Interviewer: The target here is the DUF2007 domain-containing protein from a Nitrospirota bacterium, and the binder is a nanobody. What surface does the nanobody cover? The two chains, each numbered sequentially from its first residue, are these.
Target sequence: MSREDEQGQQWVVFRTVYDPTEAAMIKDLLESGGIDVIVRSSKVTPYPVNIGRMGEVKILIRSSDLEEARKIIPED
Starting binder: QVQLVESGGGLVQAGGSLRLSCAASGYTSSIVAMGWFRQAPGKEREGVAAMSRIIDATLYADSVKGRFTISRDKGKNTVYLQMDSLKPEDTATYYCAALSSLPRGRTSLQWGQGTQVTVSS

The two are predicted to dock like this:
């Protein structure tokens, strides 16, 4: 029983972005549609002399929510 | 590829109302959501209101719920922000933003130039 739900309960990457403000907007829109969201980011380093690397911000949802998420934020 | 033009900002007394407009042009078929952010001097830009282009989902910052209303024109990529019961704390530059879907599951966020809203006490 619980094993059969593991695929539908897995956290999967729905979108990857590089702008924390964009990530926040995506998160808020998905949550307004009732979808649980985890946002994971790598560090953004704006100040070494050679400009720090942009970090990815990953937006994760439950795999069972993929179809509903696509209704809220459709793929192009 | 998407251009956003805000209008409707200005000076208003506390308790007053303003209506902001944001018209999108260019490659607008990629837009999946639009919204409003604001930034006061010395503060970070914060989300105010947003709505999905596809579904009728809207969201608001707690500080504006019940006072601000986001809406859109059918068949056009224009969104509005009706701001009622304005407070001095609402003073900020208001930016329109459009979230676009790109190939391979990517997205991008486009910004307008901003329009100033100043609420005097």
């Amino acid at each position: 029983m619980s094993r059969e739900d593991e695929q539908g309960q897995q956290w999967v990457v729905f979108r990857t972005v590089y702008d924390p403000t964009e990530a926040a907007m995506i998160k808020d829109l998905l949550e307004s549609g009732g979808i649980d969201v985890i946002v994971r980011s790598s560090k953004v380093t704006p100040y070494p002399v050679n400009i720090g690397r942009m970090g990815e911000v990953k937006i994760l949802i439950r795999s069972s929510d993929l179809e509903e998420a696509r209704k809220i934020i459709p793929e192009d | 590829q998407v251009q956003l033009v805000e209008s409707g900002g200005g000076l208003v007394q506390a308790g007053g109302s303003l209506r902001l407009s944001c018209a999108a042009s260019g490659y607008t078929s990629s837009i999946v959501a639009m919204g409003w952010f604001r930034q006061a001097p010395g503060k970070e830009r914060e989300g105010v209101a947003a709505m999905s282009r596809i579904i009728d989902a809207t969201l608001y910052a707690d500080s504006v719920k019940g006072r601000f209303t986001i809406s859109r024109d059918k068949g056009k990529n224009t969104v509005y922000l009706q701001m009622d019961s304005l407070k001095p704390e609402d003073t900020a530059t208001y930016y329109c933003a459009a979230l676009s879907s790109l190939p391979r599951g990517r997205t991008s966020l486009q910004w307008g130039q901003g329009t100033q809203v100043t609420v005097s006490s």

Designer: It covers a mostly greasy helix face with charges around it. The target's Met25, Ile26 and Leu29 form the oily part, next to Ile72 and Ile73. Glu22 and Asp28 add negative charge on the helix, Glu75 and Asp76 do so on the loop after Pro74, and Arg15 sits on a neighbouring strand. All three CDRs reach this surface. Both the structures and the binding effects discussed here are computed; none is measured.

Interviewer: Would you be able to tell me whether p.Ile54Tyr with p.Thr107Trp damages the interface between this binder and the target?

Designer: Yes, binding likely suffers, and badly, so the starting design remains the incumbent. In it, CDR2 Ile54 packs on the target's Pro74, while CDR3 Thr107 packs on Arg15 and Ile26 and hydrogen-bonds to Glu22. The mutant has no reliable predicted placement, so its new contacts can't be read. Two bulky aromatics may simply be too large here.

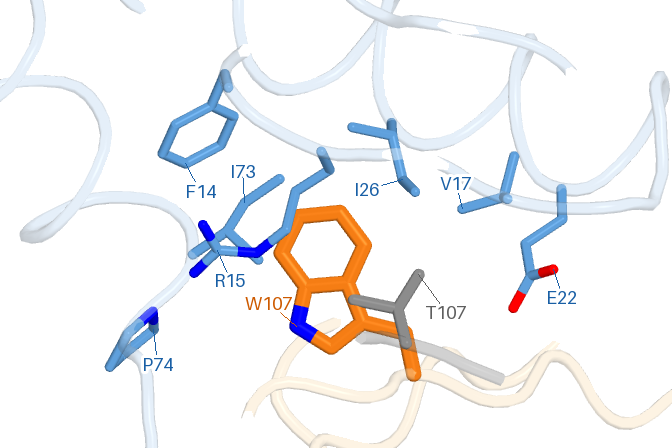
Binder p.Thr107Trp near the target's Arg15, Glu22 and Ile26, with the old side chain gray, the new one orange and target residues blue. Throughout, dashed lines are the polar contacts of just the one model drawn; the text counts only contacts that most of the models share.

Interviewer: Tell me what p.Ala33Trp plus p.Ser101Arg does to affinity for the target.

Designer: Lowers it, by a wide margin in the prediction; the incumbent stays. CDR1 Ala33 rests on the target's Leu29. CDR3 Ser101 hydrogen-bonds to the backbone of Pro74 and packs on Glu75 and Asp76. Arginine's charge should suit those acids, yet the model can't place this mutant with confidence. Bulk replacing two small side chains is a plausible reason.

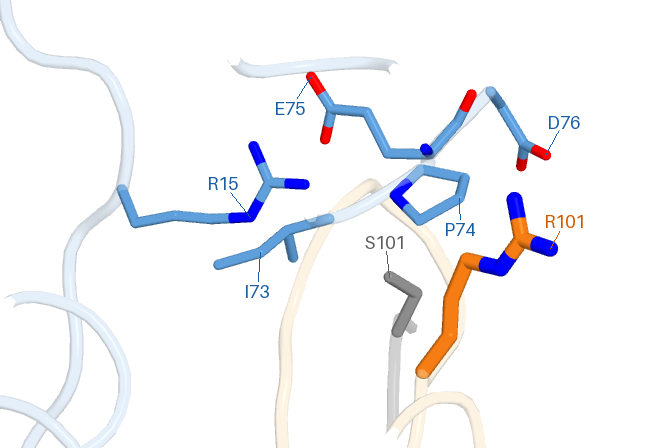
Binder p.Ser101Arg beside the target's Pro74, Glu75 and Asp76.

Interviewer: Answer with up, down, or flat: how does the p.Leu59Asn and p.Gly105Arg mutant affect binding?

Designer: Up, by prediction, and it becomes the incumbent. In CDR2, Leu59 packs on the target's Asp28, Leu29 and Ser32; Asn59 keeps only the Asp28 packing but hydrogen-bonds to that residue's backbone. In CDR3, Gly105 only grazes the target, whereas Arg105 packs on Arg15 and bonds to the backbone of Val13, with a backbone-to-backbone hydrogen bond to Thr16. The added polar contacts probably help, though the pair can't be split.

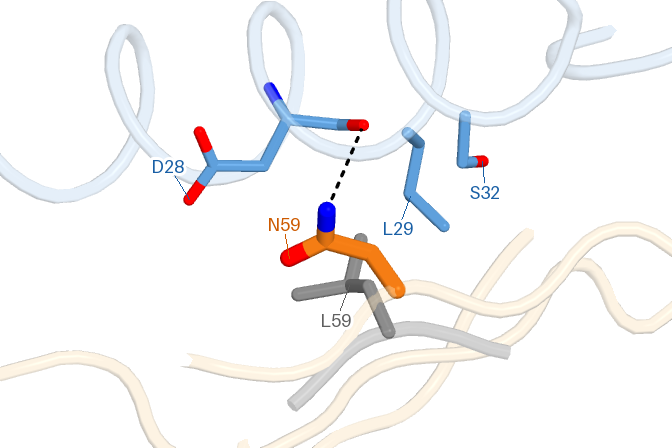
Binder p.Leu59Asn facing the target's Asp28, Leu29 and Ser32.

Interviewer: How is the thermodynamic favourability of binding affected by p.Asn59His with p.Thr107His?

Designer: It goes down, far down, in the prediction, and the incumbent holds its place. His59 still packs on and hydrogen-bonds to the target's Asp28. His107 keeps Arg15 but trades Ile26 for Ile73 and loses the bond to Glu22. Ser52 also loses its contacts with Ile72. Arg105 gains a salt bridge to Glu75, which evidently doesn't compensate.

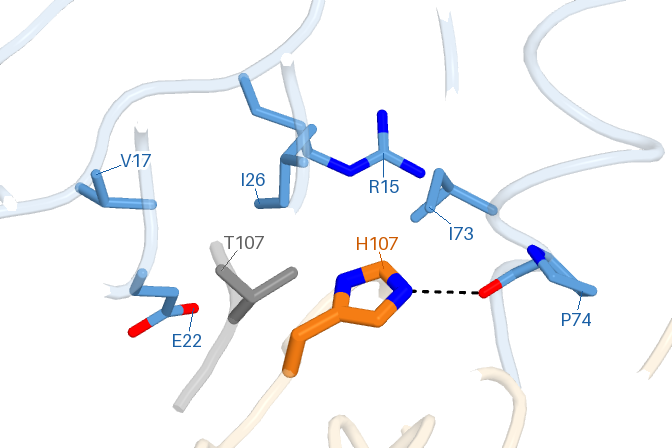
Binder p.Thr107His among the target's Arg15, Glu22, Ile26 and Ile73.

Interviewer: Would you be able to tell me whether p.Ser52Val and p.Leu99Phe together damage the interface?

Designer: Yes, predicted binding suffers heavily, and neither replacement is kept. CDR2 Ser52 packs on the target's Ile72 and hydrogen-bonds to its backbone; valine can't make that side-chain bond. CDR3 Leu99 sits among Glu22, Met25, Ile26 and Ile73, where phenylalanine is larger. With no trustworthy pose for the mutant, the blame can't be divided.

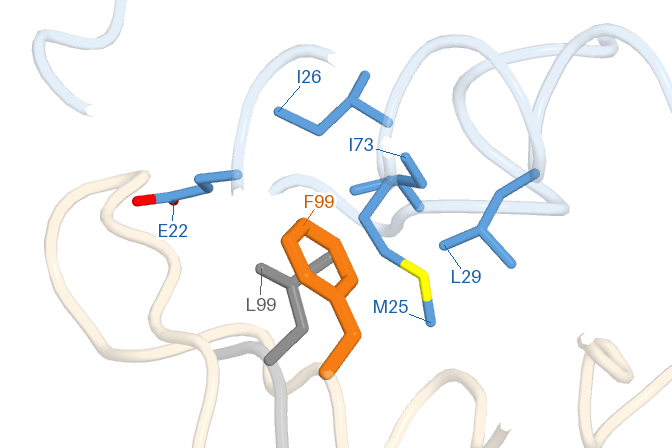
Binder p.Leu99Phe near the target's Glu22, Met25, Ile26 and Ile73.

Interviewer: Tell me what p.Ala97Ser and p.Ser101Val, both in CDR3, do to affinity.

Designer: Lower it, by prediction, so the incumbent is unchanged. Position 97 grazes the target's Met25 before and after. Val101 still packs on Asp76 but, lacking a hydroxyl, loses the hydrogen bond to the backbone of Pro74. That loss probably matters, though Ser52 also lets go of Ile72, and Arg105 comes near the like-charged Arg70 as it gains packing on Glu75.

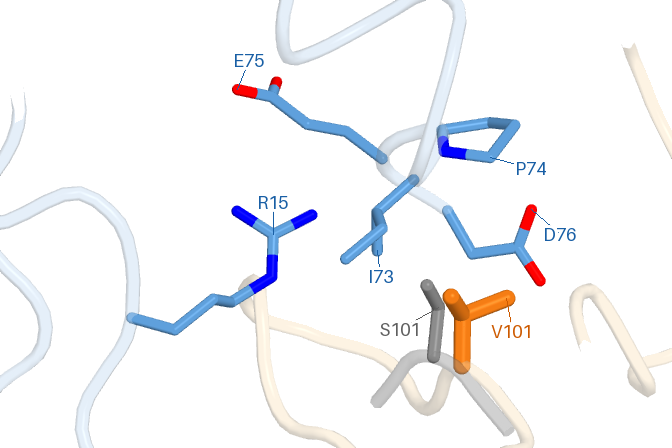
Binder p.Ser101Val near the target's Pro74, Glu75 and Asp76.

Interviewer: Up, down, or flat: how does the p.Asn59Tyr and p.Leu109Asn mutant affect binding?

Designer: Down, steeply, in the model; the incumbent carries on. Asn59 packs on the target's Asp28 and bonds to its backbone, and CDR3 Leu109 packs on Thr21 and Glu22. The replacements put a bulky aromatic at the first site and a polar group at the second. Either could hurt, but the mutant's predicted position is too uncertain to show how.

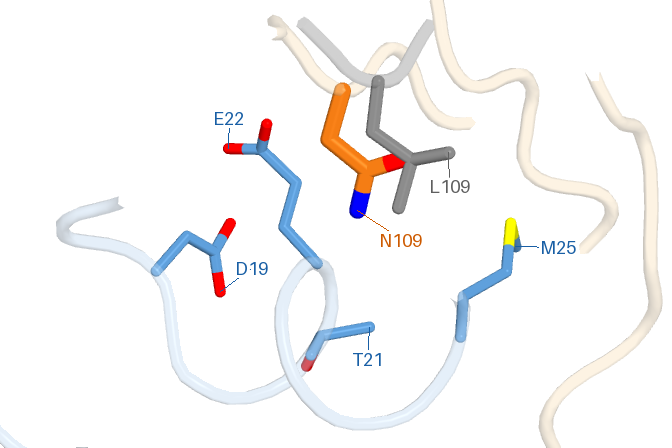
Binder p.Leu109Asn beside the target's Thr21 and Glu22.

Interviewer: How is the favourability of binding affected by p.Val32Asn in CDR1 with p.Ser101Ile in CDR3?

Designer: It is predicted to go down, by a lot, and the mutant is dropped. Asn32 gives up packing on the target's Pro74 for a hydrogen bond to the backbone of Ile72, but Ser52 loses its own bond there. Ile101 packs on Pro74 without the hydrogen bond serine makes to its backbone. A new salt bridge from Arg105 to Glu75 doesn't rescue the mutant. The polar contacts seem to be shuffled more than increased.

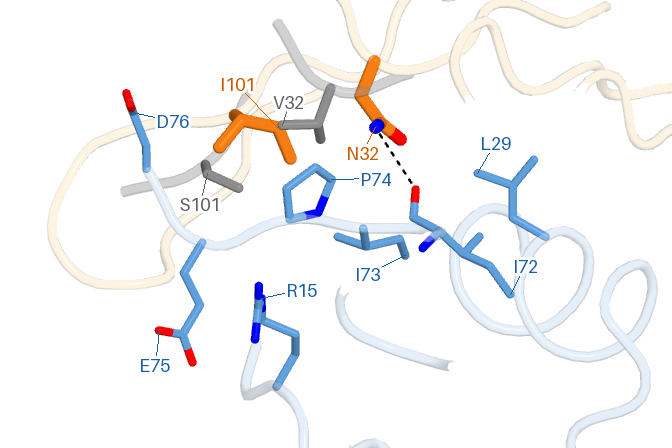
Binder p.Ser101Ile and p.Val32Asn around the target's Ile72, Pro74 and Asp76.

Interviewer: Would p.Gly35Tyr plus p.Thr107Trp damage the interface?

Designer: Yes, binding likely suffers severely, and the incumbent stands. CDR1 Gly35 lies lightly against the target's Met25, and Thr107 has its contacts with Arg15, Ile26 and Glu22. Two large rings replace small residues, probably crowding the surface, though the model offers no dependable pose to confirm it.

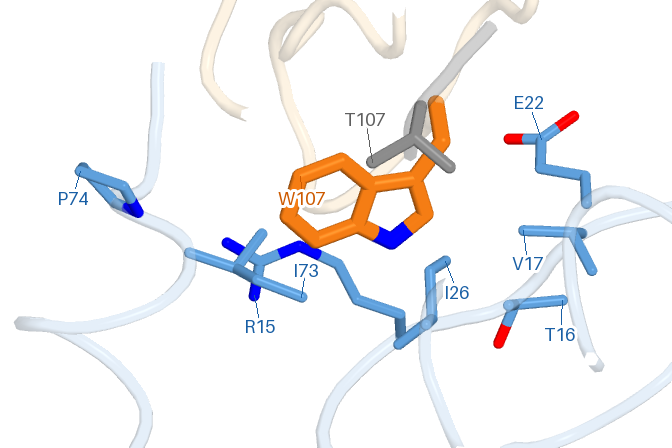
Binder p.Thr107Trp laid onto the earlier design's pose, near the target's Arg15, Glu22 and Ile26.

Interviewer: What do p.Ala33Val and p.Ala57Leu do to affinity for the target?

Designer: Raise it, by prediction, and this mutant is the new incumbent. Ala33 only grazes the target's Met25 and Leu29; Val33 packs on both. In CDR2, Ala57 packs on Ile72, while Leu57 also covers Leu29, Ser32 and Gly33. Asn59 gains a hydrogen bond to Ser32, although Ala50 and Ser52 lose some packing. More greasy contact on a greasy patch is the likely benefit, shared between the two.

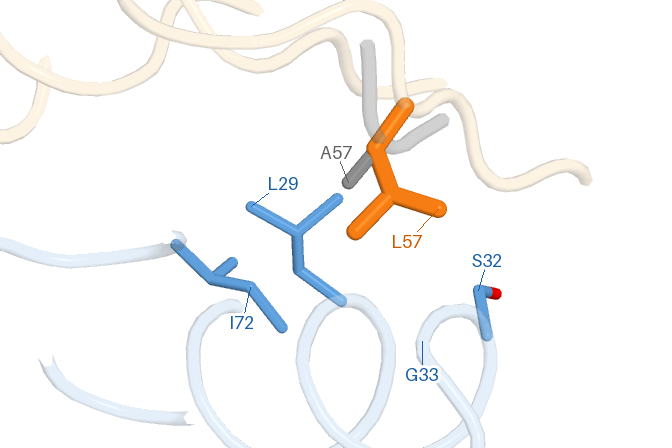
Binder p.Ala57Leu over the target's Leu29, Ser32, Gly33 and Ile72.

Interviewer: Up, down, or flat for p.Gly35Tyr with p.Thr107Leu?

Designer: Down, and far down, in the prediction, leaving the incumbent as it is. Thr107 hydrogen-bonds to the target's Glu22, which leucine's side chain cannot do, and Tyr35 puts a ring where glycine merely grazes Met25. Once more no firm placement emerges, so the two effects stay tangled.

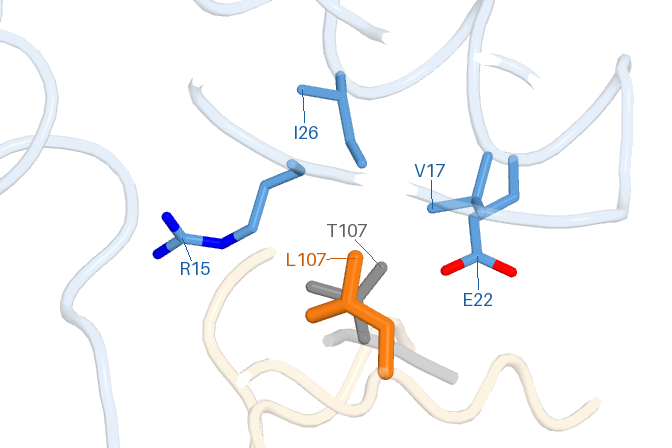
Binder p.Thr107Leu laid onto the earlier design's pose, near the target's Arg15, Glu22 and Ile26.

Interviewer: And how is the favourability of binding affected by p.Gly35Pro and p.Pro103Thr?

Designer: It is expected to go down sharply, so both are discarded. Pro35 actually gains packing on the target's Met25, as does Leu99, while Val33 loses it. In CDR3, Thr103 gives up Pro103's packing on Asp76. These modest shifts don't account for so large a drop.

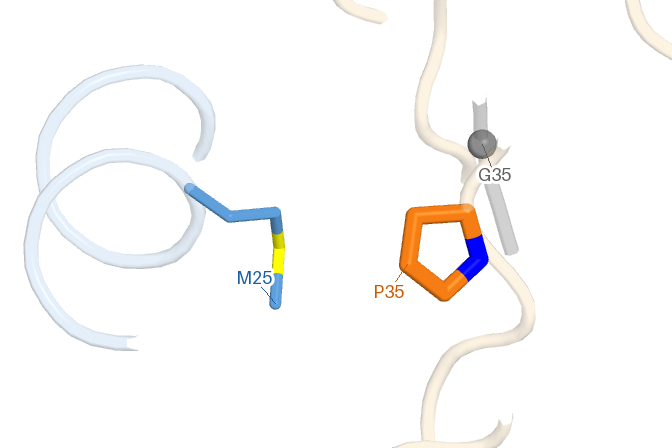
Binder p.Gly35Pro against the target's Met25.

Interviewer: Would p.Ile54Ala and p.Ser108Gly damage the interface?

Designer: No, they likely benefit binding, and by a large margin, so this mutant takes over as the incumbent. Ala54 still packs on the target's Pro74 despite its smaller size. In CDR3, Gly108 loses the backbone hydrogen bond Ser108 makes to Glu22. Elsewhere Ser52 packs on Ile72 again, and Ser101 bonds to Arg15 and packs on Asp76. Those gains may contribute, but they don't clearly explain the size of the effect or which replacement drives it.

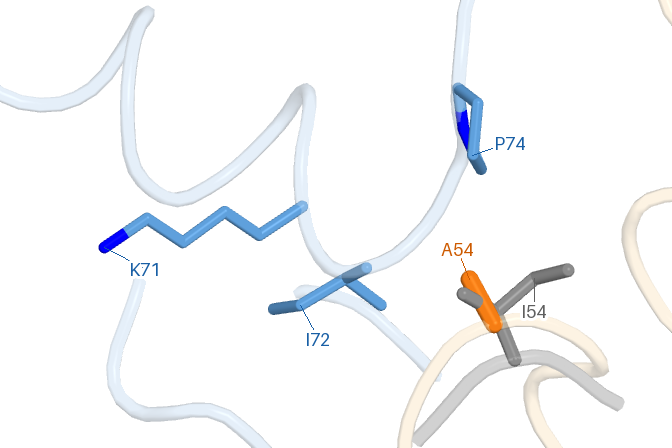
Binder p.Ile54Ala near the target's Lys71, Ile72 and Pro74.

Interviewer: Tell me what p.Ser52Asn with p.Leu99Val does to affinity.

Designer: Lowers it greatly, in the prediction; the incumbent is retained. Asn52 keeps both the packing on the target's Ile72 and the hydrogen bond to its backbone. Val99, a shorter side chain, swaps Glu22 and Ile26 for Met25. Val32 and Val33 also lose Ile73, and Val33 loses Met25. The reduced greasy contact is a likely factor, even with Gly108 regaining its backbone bond to Glu22.

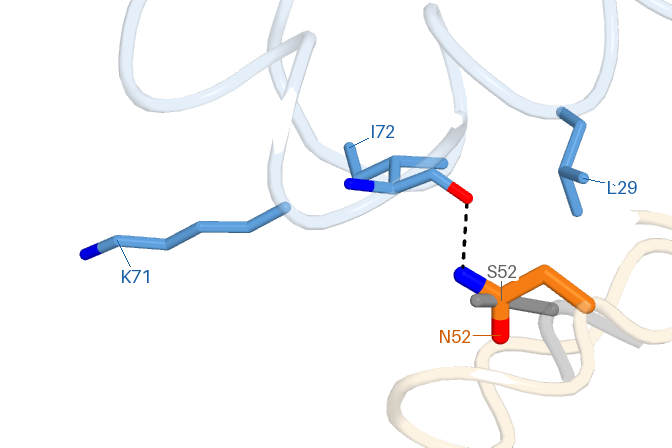
Binder p.Ser52Asn near the target's Leu29, Lys71 and Ile72.

Interviewer: Up, down, or flat: p.Ala50Trp in CDR2 and p.Arg105Tyr in CDR3?

Designer: Down, by a wide predicted margin, and the incumbent survives. Trp50 gains plenty: packing on the target's Met25, Asp28 and Leu29, and a hydrogen bond to Met25's backbone. Tyr105, however, has no steady contact, losing Arg15 and the backbone pairing with Thr16. Ser101 also loses Arg15 and Glu75. The tryptophan's gains apparently come at too high a price elsewhere.

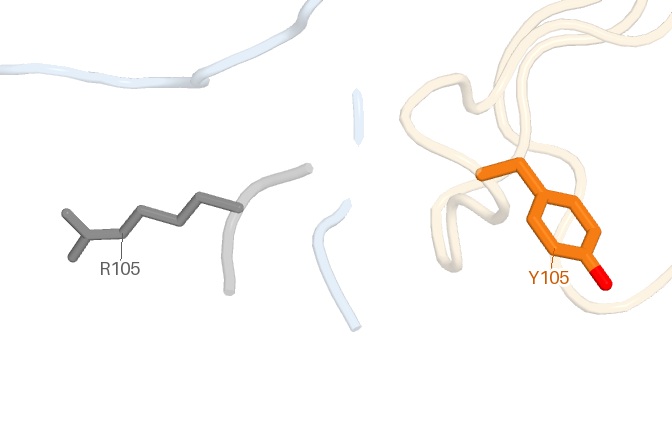
Binder p.Arg105Tyr, with the old binder laid onto the new pose and no target residue close enough to be drawn.

Interviewer: How is favourability affected by p.Thr58Tyr and p.Leu102Ser?

Designer: It goes down, by prediction, and the incumbent is kept. CDR2 Tyr58 still only skims the target's Leu29 and Ser32, and CDR3 Ser102 makes equally light contact with Arg15 and Asp76. The visible cost is next door, where Ser101 loses its hydrogen bonds to Arg15 and Pro74's backbone. Ser100 picks up a backbone bond to Arg15, which seems not to make up for them.

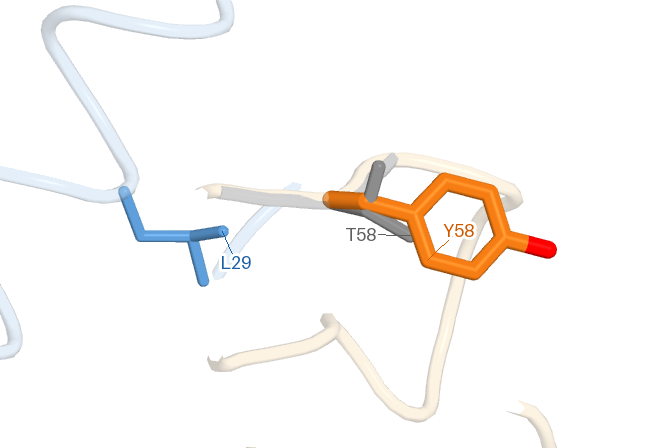
Binder p.Thr58Tyr beside the target's Leu29.

Interviewer: Would p.Leu102Asn and p.Thr107Ser, both in CDR3, damage the interface?

Designer: Yes, binding likely suffers, and the incumbent is not replaced. Asn102 skims the target's Asp76 just as leucine does. Ser107 keeps a hydroxyl but not the hydrogen bond to Glu22 or the packing on Arg15. Ser101 again loses both its hydrogen bonds, and Arg105 its packing on Arg15. Threonine's extra methyl may help hold this region in place.

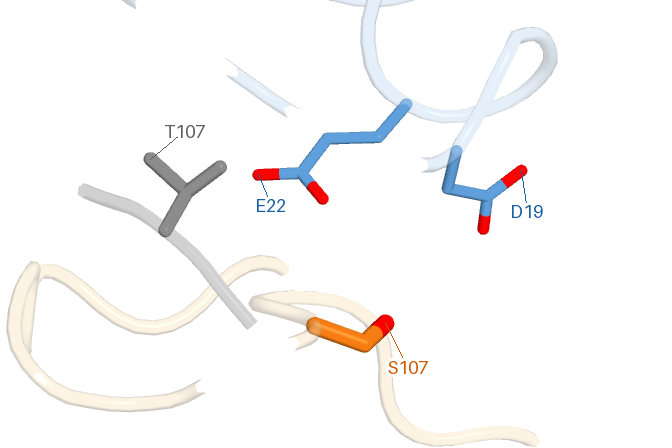
Binder p.Thr107Ser near the target's Asp19 and Glu22, with the old binder laid onto the new pose.

Interviewer: Which design stands as the overall best?

Designer: The mutant that adds p.Ile54Ala and p.Ser108Gly to the earlier p.Leu59Asn, p.Gly105Arg, p.Ala33Val and p.Ala57Leu. It is predicted to bind far better than the starting design.
Final binder: QVQLVESGGGLVQAGGSLRLSCAASGYTSSIVVMGWFRQAPGKEREGVAAMSRAIDLTNYADSVKGRFTISRDKGKNTVYLQMDSLKPEDTATYYCAALSSLPRRRTGLQWGQGTQVTVSS

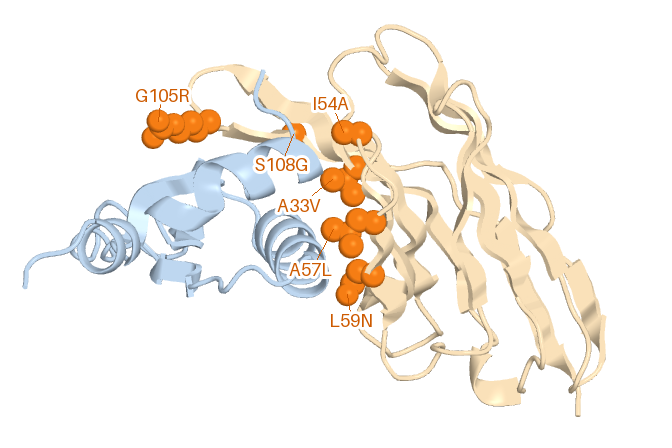
The whole final complex, with the target pale blue, the binder pale orange and the side chains that differ from the start shown as orange spheres.

Interviewer: So what does this target want from a binder?

Designer: The predictions favor greasy side chains of moderate size over the helix: Val33 and Leu57 on the target's Leu29, with Leu99 and Leu109 beside Glu22. They favor small hydroxyl residues where hydrogen bonds form: Ser52 at Ile72's backbone, Ser101 at Pro74's backbone and Arg15, and Thr107 at Glu22. Every replacement tried at Ser101 or Thr107 is predicted to weaken binding, though always alongside another change.

At position 59, asparagine suits Asp28 better than the leucine, histidine or tyrosine tried, and at 105, arginine beside Arg15 and Thr16 does better than glycine or tyrosine. Those comparisons also come from paired replacements. Ala54 and Gly108 are favored together, with their separate shares unknown.

What to avoid, on these predictions, is bulk in tight places: tryptophan at 33 or 107, or tyrosine at 35, where proline fares badly too. New contacts are also a poor guide by themselves, since several mutants gain a salt bridge or wide packing and still fall behind when the network around Ser52, Ser101 and Thr107 comes apart.